Designing a minibinder against a mycothiol-dependent maleylpyruvate isomerase metal-binding domain-containing protein from Actinomycetes

Target sequence: MSEVGARAWFELASTGVLAVADAISSEQLDRPGLGEWDVRSLLGHTSRAFVTLVDYVGREPGPDVELVGTAGYYAAARALPSGDAAVAERGRAAGRALGDDPWSAVHAAADRALRVVHESADGTPAVTPFGTLVLADYLPTRALELTVHGLDLARATGQEPPAELVEACVPAVALCARISPGQAPQVLLALTGRTVLAPGFSLL

Starting binder: MSVYERILRRAAELVRAYGAPKSLFDVKERLAREFADAGLKLRQLYMAVYLAIYEFRGEEPPPGFFERLRSA

In silico complex, binder last:
């Protein structure tokens, strides 16, 4: 059984997010989305997965820390946490940045990101605020954001998740386990019906 | 045949040939070239692709999706 590669996963997640986004009506944009975010803010935050990919991939590496794989990215991100209020404001700002036609803005962002992925080799540097890693290791982080927030958008707008997002959940679950392997036994026992996970449990 | 019917028919052919969704970008690029003079927006090109994906899978798209393609 072959595993879904990062490029195929990113394409699945992108397809699903775009399909969900295009089913969102104007009236839904101001409704509750996730936590303190309305649907517009959640959509804006989700689109940052495309924007950061375009911004970071292909930059010249500096003296910054080289990250060890995808797990290294998340380890570095955990070491530099943001406060809840700062995260909330960044999402609202991202929502406002979509402008008067958020659907076209999201499609444009996705198109630019998909072009970068199509045209860049696996070894292309991604120079992120947390450090530098290759595209092959960075791309799963963007696919995970799209997958999880694609589901959040579908829930907030009363949509069934598209088949692409459902399929994208498989590599997403696998990555979450790889990020926090010490918690993998606990997760596996819960997934096999032996135990339950506490409310708010997260591998991220 | 309207431009919308033509792009949807063509998207369906390409999705069958390429195997969606692993080819979302490639199908969209092909449609963009073939329909360059039709005045279609980027969103319309992508919507045609995932309407074709829904058809390929035998699934119904979200309500109103075809109408939004025409009005996007």
């Amino acid at each position: 059984m072959s595993e879904v590669g990062a490029r195929a996963w990113f394409e699945l997640a992108s397809t699903g997010v775009l399909a969900v986004a295009d089913a969102i009506s104007s009236e839904q944009l101001d409704r509750p989305g996730l936590g303190e975010w309305d649907v517009r803010s959640l959509l804006g935050h989700t689109s940052r997965a495309f924007v950061t990919l375009v911004d970071y991939v292909g930059r010249e590496p500096g003296p910054d820390v080289e990250l060890v794989g995808t797990a290294g990215y998340y380890a570095a991100a955990r070491a530099l946490p943001s406060g809840d209020a700062a995260v909330a404001e960044r999402g609202r700002a991202a929502g406002r940045a979509l402008g008067d036609d958020p659907w076209s803005a999201v499609h444009a962002a996705a198109d630019r990101a998909l072009r970068v992925v199509h045209e860049s080799a696996d070894g292309t540097p991604a120079v992120t605020p947390f450090g530098t890693l290759v595209l092959a290791d960075y791309l799963p982080t963007r696919a995970l954001e799209l997958t999880v927030h694609g589901l959040d958008l579908a829930r907030a707008t009363g949509q069934e998740p598209p088949a692409e997002l459902v399929e994208a959940c498989v590599p997403a679950v696998a990555l979450c386990a790889r990020i926090s392997p010490g918690q993998a036994p606990q997760v596996l026992l819960a997934l096999t019906g032996r135990t339950v996970l506490a409310p708010g449990f997260s591998l991220l | 045949m309207s431009v919308y019917e033509r792009i949807l028919r063509r998207a369906a052919e390409l999705v069958r040939a390429y195997g969606a969704p692993k080819s979302l970008f490639d199908v969209k690029e092909r449609l963009a070239r073939e329909f360059a003079d039709a005045g279609l927006k980027l969103r319309q090109l992508y919507m045609a692709v995932y309407l074709a994906i829904y058809e390929f899978r035998g699934e119904e798209p979200p309500p109103g999706f075809f109408e939004r393609l025409r009005s996007a």

None of these binders has been made or tested, so every structure and outcome here is a prediction.

What does F25E/F65H/R68A do to the starting design, our first baseline? The variant is far inferior by the score. With no reliable pose predicted, we have only the old contacts to go on. In the binder's second helix, Phe25 lies against the target's Leu114, Arg115 and His118. In the fourth, Phe65 covers the target's Ala19, Asp22 and Ala23, while Arg68 hydrogen-bonds to the backbone of that aspartate. Trading a packed ring for a charge may be costly, but three mutations share the blame.

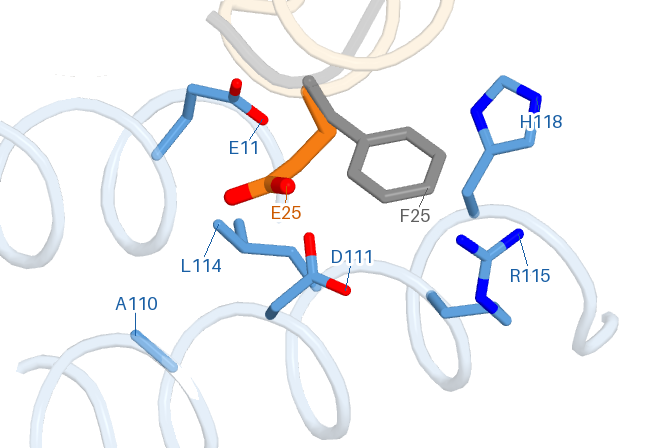
F25E laid onto the earlier pose near the target's Leu114, Arg115 and His118, with the old side chain gray, the new one orange and target residues blue. Here and below, any dashes link polar atoms that lie close in one sampled model; only those that persist from model to model count as bonds in the text.

How does E29V/R43Q/Y46R fare? By the score it is far inferior, and its placement is uncertain. The binder's Glu29 and Arg43 form salt bridges with the target's Arg115 and Asp22, respectively. Tyr46, in the binder's third helix, rests on the target's Leu18, His107 and Leu114 and hydrogen-bonds to Asp111. The mutations remove both bridging charges and that ring, and any of these losses could matter.

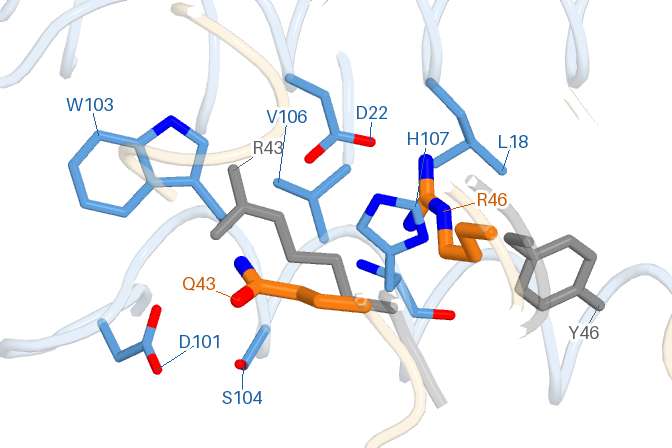
Y46R and R43Q laid onto the earlier pose near the target's Leu18, Asp22, Trp103 and His107.

What about K22Y/Y54A/F65E? This design is superior by the score and becomes the baseline. The binder's loop residue Lys22 only grazed the target, whereas tyrosine offers a broad ring to the target's nonpolar Leu12. Binder position 54 makes little contact before or after, and Glu65 gives up the phenylalanine's packing. The binder's Leu24 gains the target's Ser14, while its Pro21 loses Leu12 and Glu164. The new tyrosine is a plausible help, though it is not tested alone.

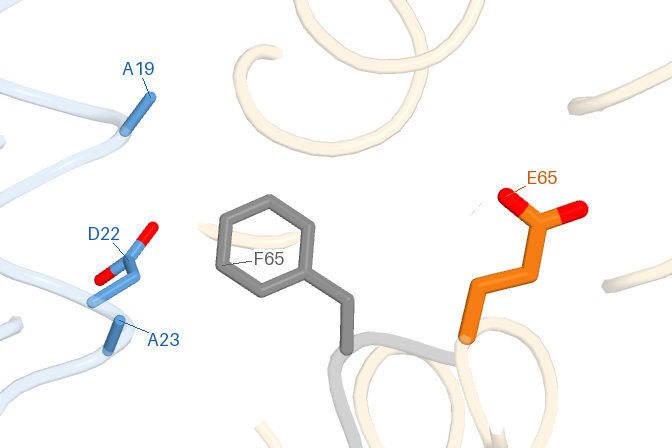
F65E beside the target's Ala19, Asp22 and Ala23.

Where does F25L/E29W/E59W land? It comes out far inferior by the score, with no dependable pose. Leucine keeps binder position 25 hydrophobic but offers less flat surface to the target's Leu114, Arg115 and His118. One tryptophan removes the charge that paired with the target's Arg115, and the other adds bulk to a loop beside its Ala163. We cannot separate these effects.

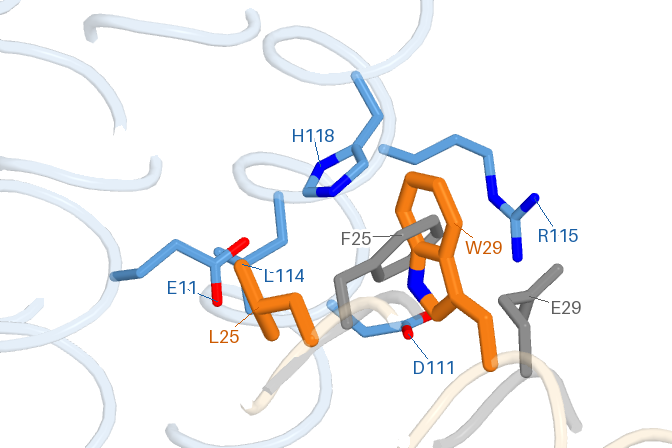
F25L and E29W laid onto the earlier pose near the target's Asp111, Leu114, Arg115 and His118.

What happens with E59R alone? The result is superior by the score, and Arg59 joins the baseline. This binder loop position still touches the target's Ala163 and now forms a salt bridge with Glu164, although the binder's Arg57 stops packing against that glutamate. The credit belongs to one mutation, probably because a positive charge suits this acidic patch better than a negative one.

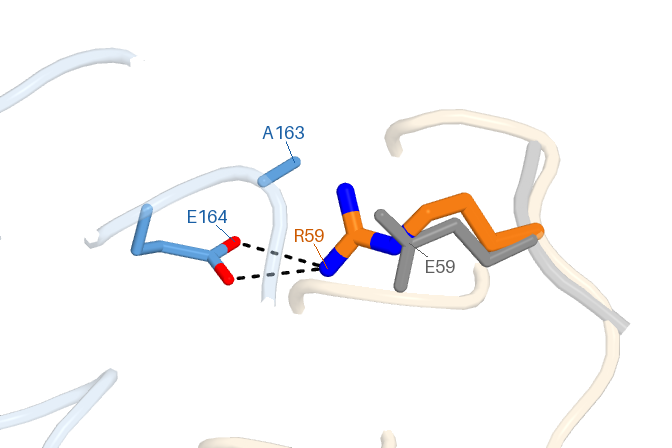
E59R beside the target's Ala163 and Glu164.

Does F66Y make a difference? It is about level by the score, so the baseline stays. Neither ring at this position in the binder's fourth helix keeps a steady contact with the target, leaving the added hydroxyl no partner there. Extra packing between the binder's Arg43 and the target's Asp22 brings no evident benefit.

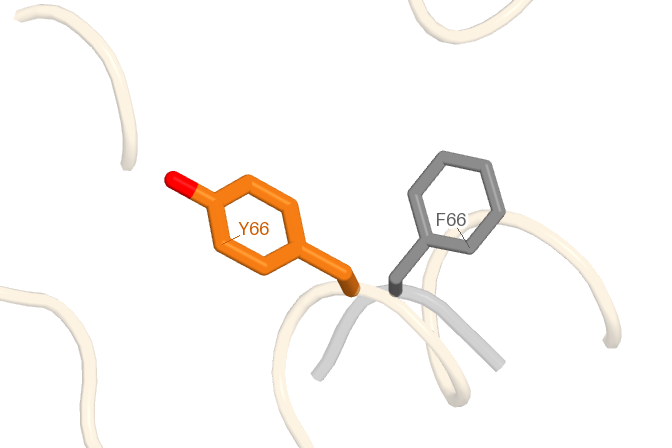
F66Y, with no target residue close enough to be drawn.

What should we expect of D26R/E65Q/L69Y? The score finds it inferior. The binder's Arg26, like the aspartate before it, only brushes the target's His118, and Tyr69 scarcely reaches Asp22. Gln65 gains a hydrogen bond to the backbone of the target's Ala19 and packs against Ala23. However, the binder's Tyr50, while gaining the target's Thr15, loses Leu18 and both its packing and hydrogen bond with Asp22. Those losses may outweigh the gains.

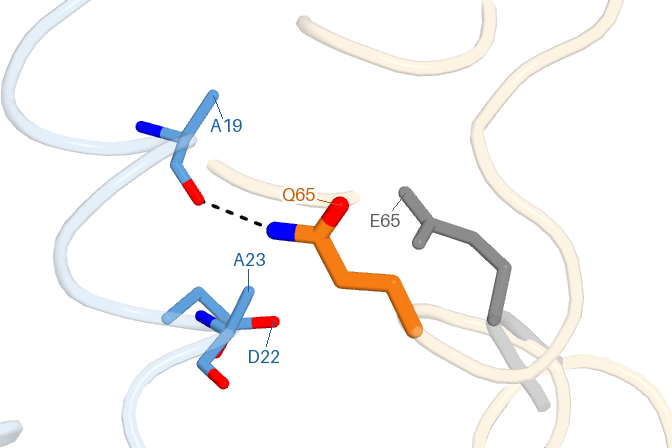
E65Q beside the target's Ala19, Asp22 and Ala23.

And E29Y/R43N/Y46R? This combination is far inferior by the score and has no trustworthy pose. As in round two, the binder gives up the charges facing the target's Arg115 and Asp22, along with the Tyr46 ring. Arginine at 46 could in principle pair with the target's Asp111, but it is probably a poor cover for Leu18 and Leu114.

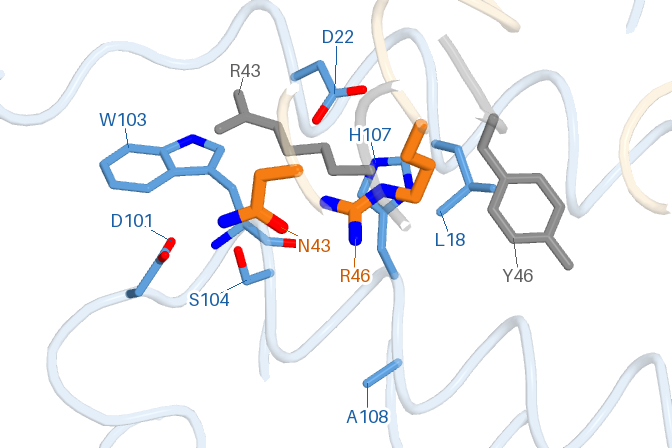
Y46R and R43N laid onto the earlier pose near the target's Leu18, Asp22, Trp103 and His107.

How does L24F/D26R/R59L compare? The score puts it far below the baseline. Leu24, in the binder's second helix, packs against the target's Ser14 and Thr15 and makes a backbone hydrogen bond to Glu11; the bulkier phenylalanine keeps only Thr15. The binder's Arg26 finds no steady partner, and Leu59 loses the target's Ala163 and the bridge to Glu164. The binder's Tyr50 again lets go of Leu18 and Asp22, so the cost may be spread across the interface.

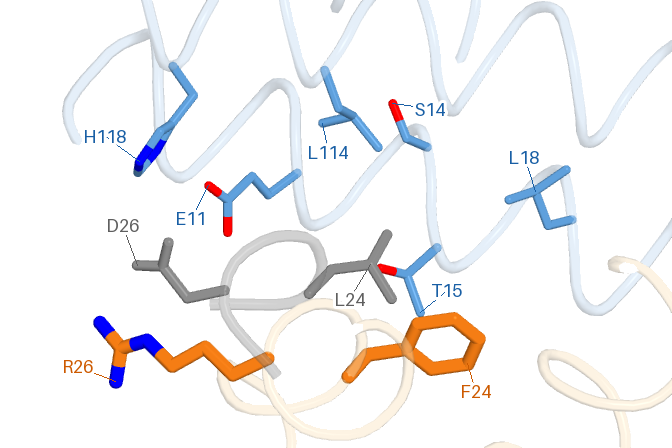
L24F and D26R near the target's Glu11, Ser14, Thr15 and His118.

What comes of Y22W/K28R/R59Q? It proves far inferior by the score. The binder's Tyr22 only skims the target's Glu11 in this baseline, and tryptophan does the same. Arg28 keeps the lysine's salt bridge with the target's Asp111, and also its closeness to the like-charged Arg115. Gln59 loses the bridge to the target's Glu164, and the binder's Leu24 and Ile53 shed some packing. These modest changes do not fully explain so large a drop.

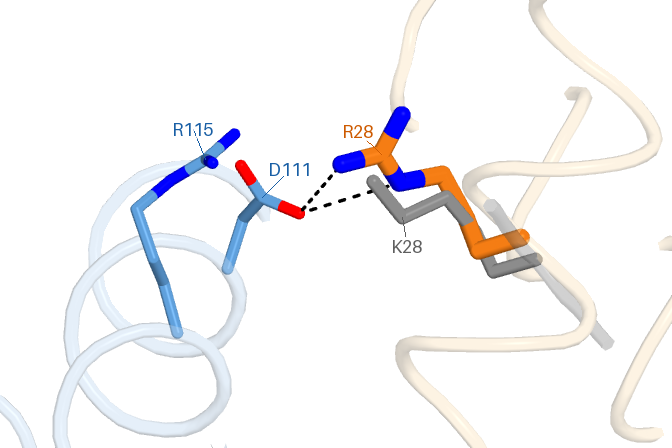
K28R beside the target's Asp111 and Arg115.

What does L24M/Y46L/R59Y bring? A far inferior design by the score, and one that cannot be placed with confidence. Methionine is more flexible than the leucine that sat on the target's Ser14 and Thr15. Leucine at binder position 46 has no hydroxyl for the target's Asp111, and tyrosine at 59 has no charge for Glu164. Hydrophobic surface alone may not replace these polar pairings.

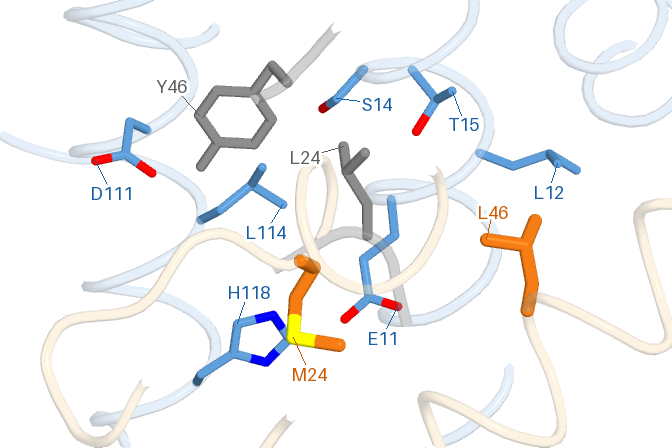
L24M and Y46L near the target's Ser14, Thr15, Asp111 and Leu114.

How about Y50W/E65Q/F66Y? By the score this one is superior, and all three mutations are carried forward. Trp50, in the binder's third helix, keeps the tyrosine's contacts with the target's Leu18, Ala19 and Asp22, including the hydrogen bond, which an indole NH can donate as a hydroxyl does. The binder's Gln65 packs against that aspartate without glutamate's repelling charge, while Tyr66 stays off the interface. The binder's Arg57 gains packing on the target's Ala163 and Glu164, though Arg59 loses its salt bridge. Since F66Y alone changed little, the other two mutations are likelier contributors, but neither is isolated.

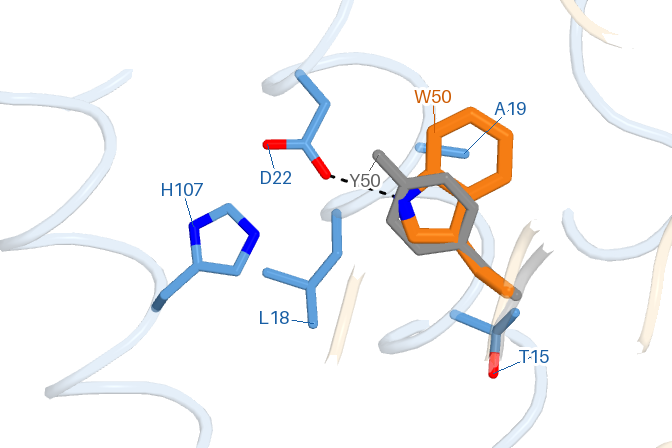
Y50W beside the target's Leu18, Ala19 and Asp22.

Where does L42K/Y46M/Q65E stand? It is far inferior by the score, and no convincing pose emerges. Lysine puts a charge where the binder's Leu42 packed against the target's Ala108 and Asp111. Methionine lacks both the ring and the hydroxyl of Tyr46, and Glu65 returns a negative charge to the vicinity of the target's Asp22. An earlier baseline tolerated that glutamate, so suspicion falls more on the other two.

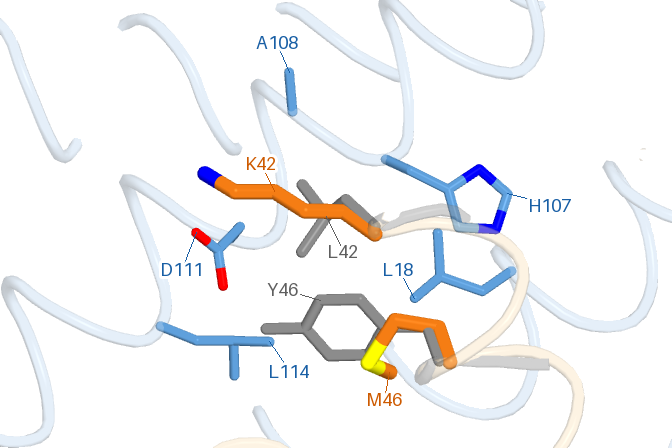
Y46M and L42K laid onto the earlier pose near the target's Leu18, Ala108, Asp111 and Leu114.

What follows from S23K/L42H/R43I? The score rates it far inferior. The binder shifts on the target, and its loop residue Lys23 gains a backbone hydrogen bond to the target's Glu11 as Phe25 loses one. His42 makes only glancing contact. Ile43 touches the target's Ala108 but gives up the arginine's bridge to Asp22 and its packing on Trp103 and His107. The binder's Leu24 also leaves Ser14 and Thr15. New contacts from its Tyr46 and Trp50 apparently do not compensate.

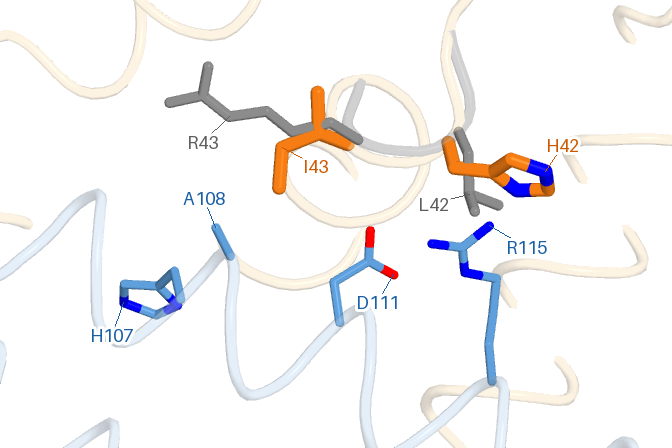
R43I and L42H near the target's His107, Ala108, Asp111 and Arg115, with the old binder laid onto the new pose.

What does K28M do by itself? This one mutation leaves the design far inferior by the score, without a reliable pose. Lys28, in the binder's second helix, bridges to the target's Asp111 while sitting near the positive Arg115. Methionine has a similar length but no charge, so it would remove attraction and repulsion together. We can infer that the salt bridge matters more.

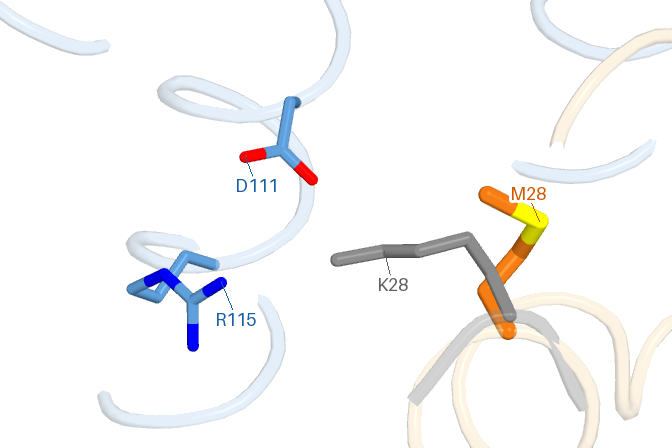
K28M laid onto the earlier pose beside the target's Asp111 and Arg115.

And what of Y22F/E29M/R57M? It is far inferior by the score, with its position on the target unresolved. Phenylalanine retains the ring that lies on the target's Ala8 and Leu12 in this baseline. The methionines, however, remove the charges behind the binder's Glu29 bridge to the target's Arg115 and its Arg57 bridges to Glu164 and Glu167. Lost charge pairing is a reasonable explanation, though no mutation is singled out.

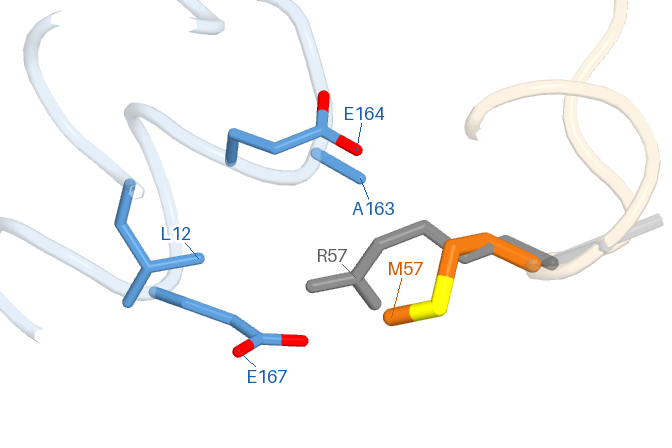
R57M laid onto the earlier pose near the target's Ala163, Glu164 and Glu167.

The best design is that of round twelve, carrying K22Y/Y50W/Y54A/E59R/F65Q/F66Y. It is far superior to the start by the score, and its interface is predicted with confidence.

Final binder: MSVYERILRRAAELVRAYGAPYSLFDVKERLAREFADAGLKLRQLYMAVWLAIAEFRGREPPPGQYERLRSA

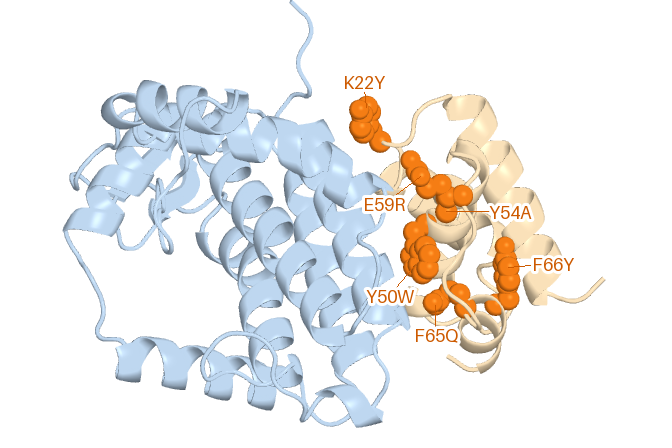
The final complex, with the target pale blue, the binder pale orange and the side chains that differ from the start as orange spheres.

So what does this target want? The predictions favor positive binder side chains facing its acidic residues: Lys28 at Asp111, Arg43 at Asp22, and Arg57 and Arg59 near Glu164 and Glu167. The binder's Glu29 supplies the opposite charge for the target's Arg115. Among these, only positions 28 and 59 have support from single mutations.

The predictions also favor rings that can donate a hydrogen bond, with the binder's Tyr46 reaching the target's Asp111 and Trp50 reaching Asp22, both resting on Leu18. Around them, the binder's Tyr22, Leu24, Phe25 and Leu42 provide packing, and a neutral Gln65 sits by the target's Asp22. They argue against neutralizing Lys28 and, on the evidence of combined mutations, against stripping the other charges or replacing Phe25 or Tyr46. Little is expected from mutating positions that hardly reach the target, such as 26, 66 and 69.